# Side-chain variants of a helical minibinder against GreA

## The starting design

The starting design was a 65-residue minibinder that laid two helices against a largely helical surface of the bacterial transcription elongation factor GreA.

Target sequence: MEKIQLTRAGYKKIIKELEILSRVERPMVVRELLDAAQEGRLERNQDFQSALAHRQRLEKRIRQLQQILANAEVLVGSNLPPTKVRFNSRLRIVNLSNGQEQEFILVSAVEADAGRGHLSISSPLGRALLGRRLGDCIQVQTPGGLRSYRILEIRMEEI

Starting binder: SHFEEGQAFFNKYVEKMDAINAKYPDAAQGKGTKALKKEQKAEYKKMLKGFEKLVKESHERRAAQ

Folding the sequences together gives this model.
């Protein structure tokens, strides 16, 4: 399945990032390339080589964002607490083996950032949680064995 | 404009590189990799010279205004 689920806020964030990359970053990188080229000897020119690598990364990111938007399904939020785990749900779960609780937001792979508590819907844990209901138990296979969790709370994440 | 010419130039380079890559669909299996790399290097060298020319011509236009 090639569809990518986004909240309305997530969709707007991607549109905004794409605009910044196209209208701000791309002109800056092209100017860097043009400025570096004024000295010639481009193959040996460290500033040119760095700017070329930057442009390649920039264009790759732009293509990724364009593809995400082309395949996006925008999920409509609700003021009522959700009964099922969905994209952009904030979850609290408990590890049934040790009682440890975790809280995170379920996001697309593009938005994933473990340091900020953003768990990818593509991850093994994210896939196991998607579509489950409050109070459900899930199992996730890890190198350390099968881990079991219970969903304690589901909220819709506000921007 | 100066920016638009630069952007168009690098977009064309990517197009040419994509066309070269398409000529060698079996490169992942190690077939034709020497020929692929030779064409890629040649196109890269053409890009360097063409971009130097673009910059010189753009500079000359601005100086003449």

From helix 1, Phe3, Gln7 and Phe10 together covered target Pro27, Val30, Leu33 and Arg55. From helix 2, Phe51 nestled among target Leu33, Leu34, Ala37, Leu42 and Phe48. All structures and outcomes came from computation, not experiment. Each design was compared with the template, the best design up to that point.

## G6M

Gly6 in helix 1 only grazed target Val30. The predicted effect of G6M on affinity was detrimental. No reliable binding mode emerged, perhaps because methionine needed more room than was available.

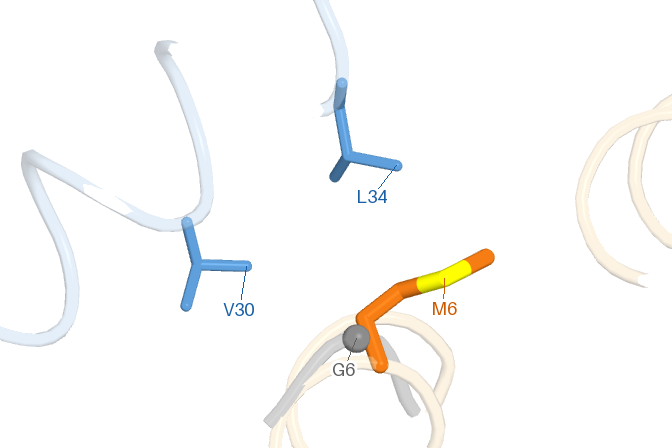
G6M beside target Val30 and Leu34, with the old side chain gray, the new one orange and target residues blue. Each close-up shows one of several predicted models, with close polar atoms joined by dashes; only those that persist from model to model count as bonds in the text.

## Q7K

Gln7 in helix 1 rested on target Val30. The Q7K mutant looked like a step backward in the prediction. Its placement was uncertain; nearby target arginines may have repelled the lysine.

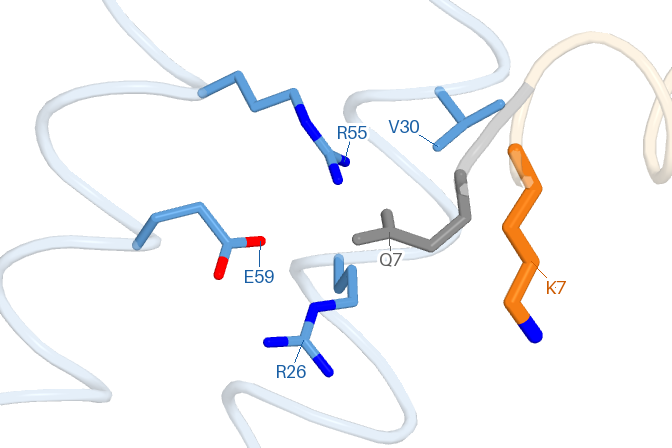
Q7K with target Arg26, Val30, Arg55 and Glu59.

## F10M, M47L, L48Y and V55L

Binder Phe10 touched target Leu33 and Arg55, while Met47 met target Leu52, Leu48 met Glu43 and Phe48, and Val55 met Ala37. Together, these mutations were predicted to make a poorer binder. The complex was poorly defined, and no single mutation could be blamed.

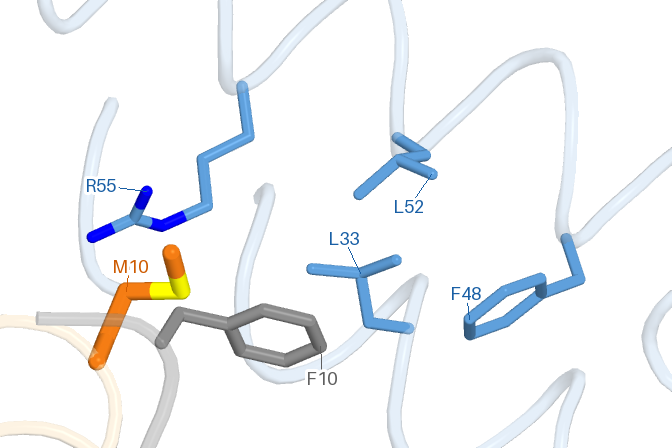
F10M overlaid on the template's pose, with target Leu33, Phe48, Leu52 and Arg55.

## V55L

Here Val55, on helix 2 against target Ala37, was mutated alone. After V55L, the binder was expected to hold on more loosely. It found no dependable pose, suggesting that the longer leucine crowded this spot.

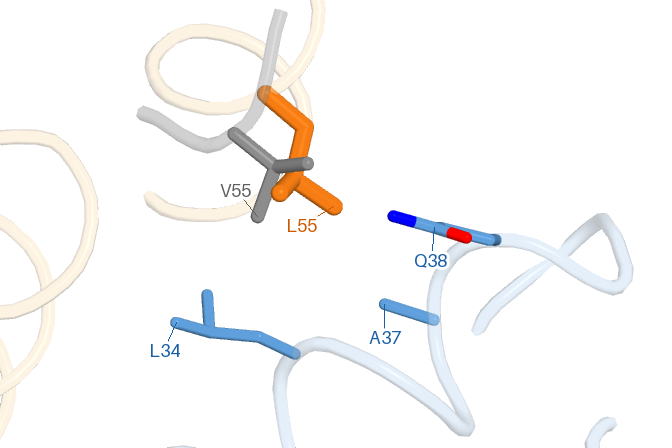
V55L with target Leu34, Ala37 and Gln38.

## H2V, Q7W, Y44T and E52I

Binder His2, Gln7, Tyr44 and Glu52 lay against target Leu34, Val30, Leu52 and Leu42 respectively, and Tyr44 also hydrogen-bonded to target Gln49. Predicted affinity for the combination was compromised. Without a trustworthy structure, the cause remained open.

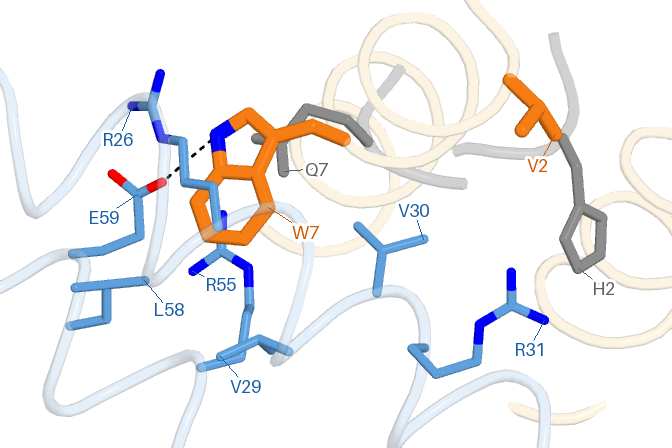
Q7W and H2V with target residues including Arg26, Val30, Arg31 and Arg55.

## F3D, Y13A, A27G and L48I

Binder Phe3 covered target Pro27 and Val30, and Leu48 met target Glu43 and Phe48; binder Tyr13 and loop residue Ala27 made no lasting contact. With these mutations, engagement was expected to be impaired. Docking was uncertain, and the mutations away from the interface may have unsettled the binder's fold.

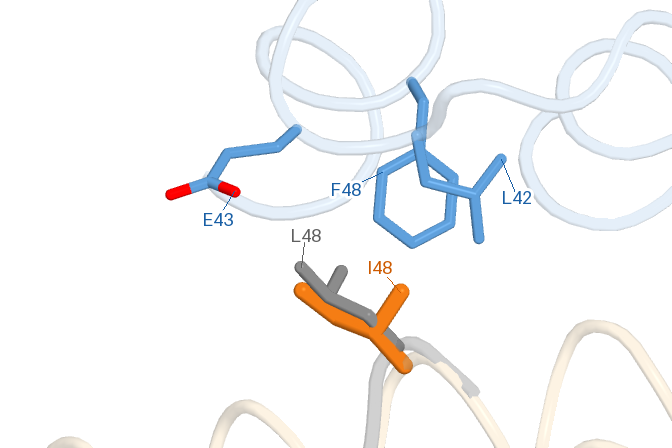
L48I overlaid on the template's pose, with target Leu42, Glu43 and Phe48.

## F3D, N11D, Y44K and L48I

F3D and L48I recurred, now with mutations of Asn11 and Tyr44, which had hydrogen-bonded to target Arg55 and Gln49 respectively. Essentially no effect on affinity was expected, and the template was kept.

Asp3 and Asp11 formed salt bridges with target Arg31 and Arg55, Lys44 retained the tyrosine's partners, and Ile48 touched target Leu42 and Glu43. The gains may have been offset, since Asp11 lay near the like charge of target Glu59 and binder Lys45 lost its bridge to target Glu43.

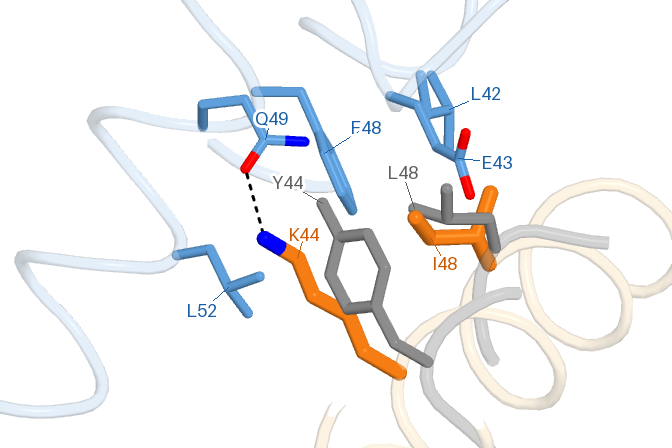
L48I and Y44K with target Leu42, Glu43, Phe48, Gln49 and Leu52.

## E52D

Glu52 in helix 2 leaned on Leu42 in a target loop. E52D was predicted to weaken binding. No convincing pose resulted; because the charge was conserved, shorter reach was the likely problem.

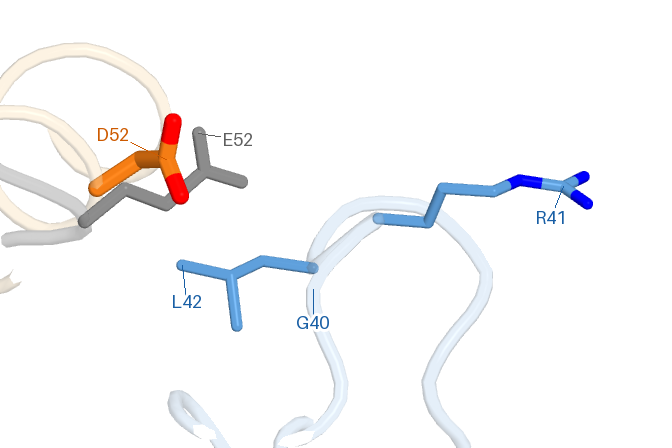
E52D with target Gly40, Arg41 and Leu42.

## V14D

Val14 in helix 1 made only glancing contact with target Arg55. After V14D, the modelled binder held on far more tightly, and this design became the template. Asp14 formed a salt bridge with that arginine, which apparently outweighed repulsion from nearby target Glu59. A marginal hydrophobic contact had become a charge pair.

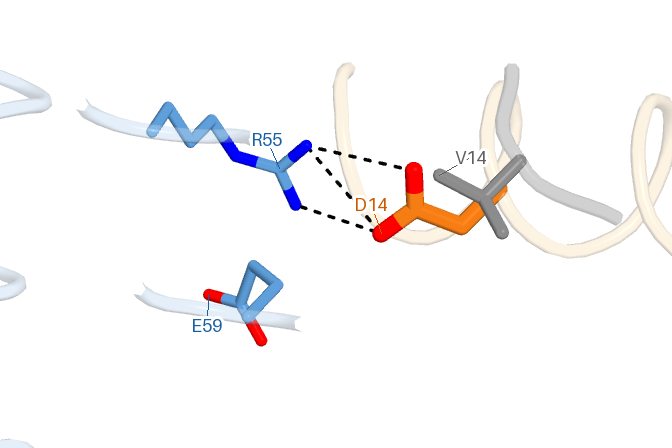
V14D with target Arg55 and Glu59.

## F10Q

Phe10 in helix 1 lay against target Leu33 and Arg55. Computed affinity for F10Q was severely compromised. The binder could not be placed reliably, probably because a polar amide could not replace the ring's broad nonpolar face.

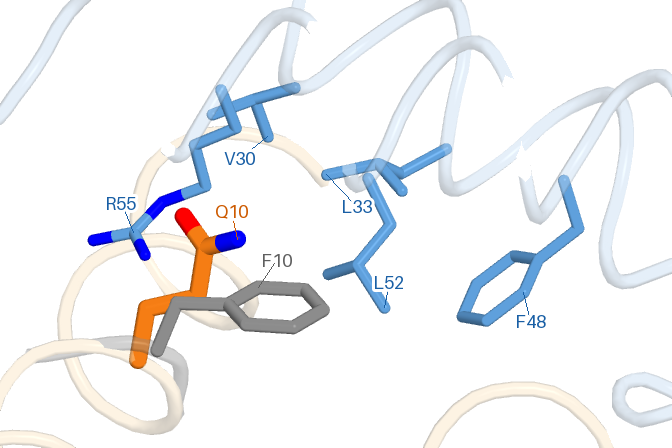
F10Q overlaid on the template's pose, with target Val30, Leu33, Phe48, Leu52 and Arg55.

## L54Q

Leu54 in helix 2 just brushed target Leu34. With L54Q, engagement was predicted to be impaired. Gln54 made no persistent target contact, so even this peripheral position seemed to prefer a hydrophobic side chain.

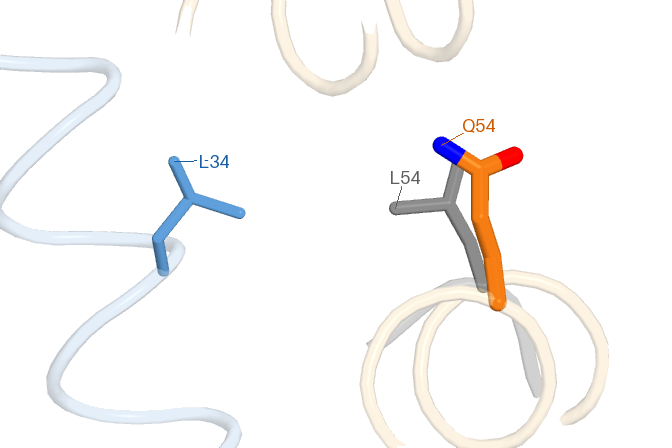
L54Q with target Leu34.

## H2F

His2, at the start of helix 1, sat against target Leu34. The computed effect of H2F on affinity was detrimental. Phe2 kept that contact, binder Phe3 joined it, and Asn11 gained a hydrogen bond to target Arg55. These contacts did not explain the decline.

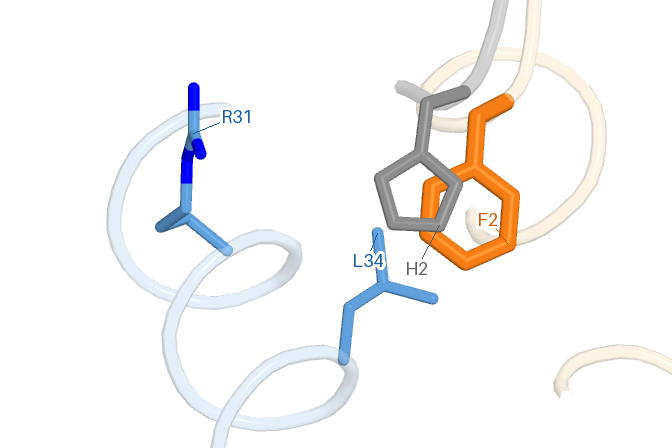
H2F with target Arg31 and Leu34.

## D18L, L48V, F51Y and E52K

In the template, Asp18 formed a salt bridge with target Arg63, Leu48 touched target Leu42, Glu43 and Phe48, Phe51 filled its hydrophobic patch, and Glu52 hydrogen-bonded to the backbone of target Leu42. The modelled mutant looked like a large step backward. No credible complex emerged. A lost salt bridge or a buried tyrosine hydroxyl could have contributed, but neither was isolated.

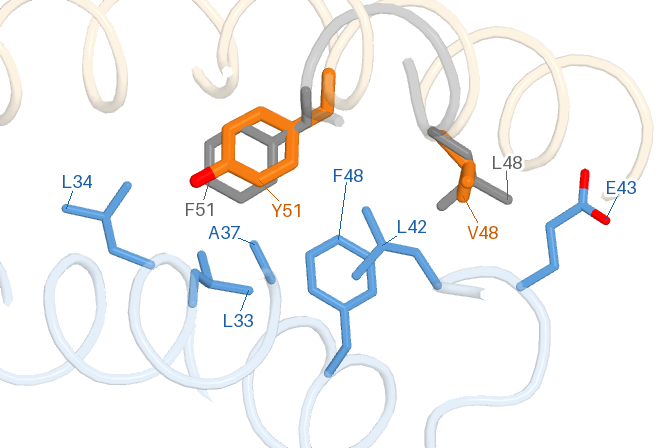
F51Y and L48V with target Leu33, Leu34, Ala37, Leu42, Glu43 and Phe48.

## E52K

Glu52, which both pressed against target Leu42 and bonded to its backbone, was next mutated alone. E52K was predicted to yield a poorer binder. Lys52 still touched the leucine but lost the hydrogen bond, plausibly because its amine could not serve as an acceptor. Binder Asp18 also lost its bridge to target Arg63, and Met47 shifted from target Leu52 to Phe48.

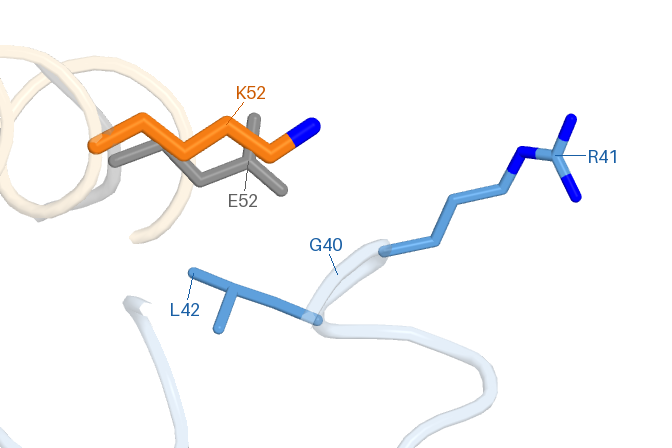
E52K with target Gly40, Arg41 and Leu42.

## H2E, L48R, S58Q and H59K

Binder His2 touched target Leu34, and Leu48 touched target Leu42, Glu43 and Phe48; Ser58 and His59 in helix 2 had no stable partners. After these mutations, the binder was expected to hold on more tightly, and all were carried into the template.

Arg48 lay against target Leu42 and Glu43, while Glu2 and Gln58 skimmed target Leu34. Lys59 hydrogen-bonded to the backbone of target Gln38, and binder Arg62 also bonded to that residue. Binder Glu52 gained target Arg41 and Met47 moved from target Leu52 to Phe48, whereas Gln7 lost target Arg26 and Tyr44 lost its bond to target Gln49. The added polar contacts may have anchored helix 2, although no mutation could be credited individually.

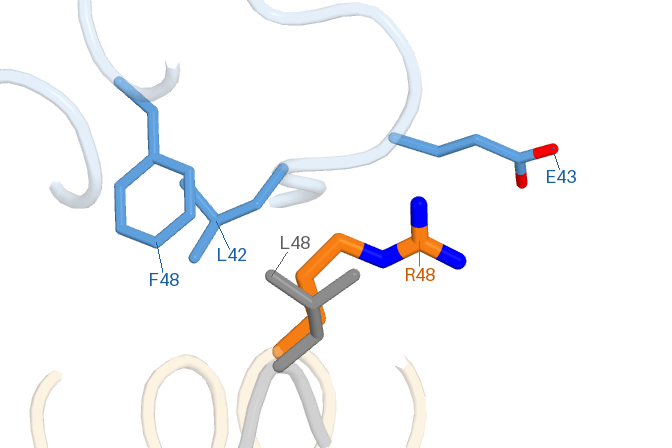
L48R with target Leu42, Glu43 and Phe48.

## F3V

Phe3 in helix 1 covered target Pro27 and Val30. Predicted affinity for F3V was improved, and the mutation was retained. Val3 kept both contacts, and binder Gln7 gained packing against target Arg26 and Val30. The smaller side chain may have let the helix settle closer.

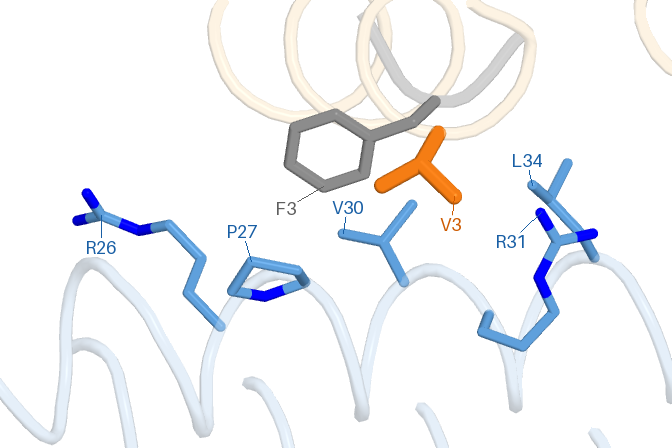
F3V with target Arg26, Pro27, Val30, Arg31 and Leu34.

## What GreA wants from a binder

The best design carried H2E, F3V, V14D, L48R, S58Q and H59K. Its interface was confidently modelled, and it was predicted to bind far better than the starting design.

Final binder: SEVEEGQAFFNKYDEKMDAINAKYPDAAQGKGTKALKKEQKAEYKKMRKGFEKLVKEQKERRAAQ

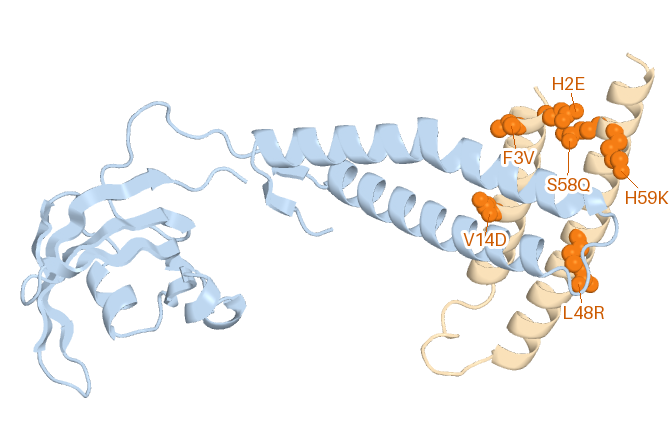
The final complex, with the target pale blue, the binder pale orange and side chains that differ from the start as orange spheres.

The predictions favored a hydrophobic center, with binder Phe10 and Phe51 on the patch around target Leu33, supported by compact valines at positions 3 and 55 and leucine at 54. Around it, they favored acids at 14 and 18 facing target Arg55 and Arg63, with Asp14 giving the largest gain from a single mutation. Helix 2 did best with glutamate at 52 reaching the backbone of target Leu42 and, as part of a combination, with Arg48 beside target Glu43 and hydrogen-bond donors at 59 and 62 near target Gln38.

The predictions disfavored methionine at binder position 6, lysine at 7, phenylalanine at 2, glutamine at 10 or 54, leucine at 55, and shortening the acid at 52 or reversing its charge.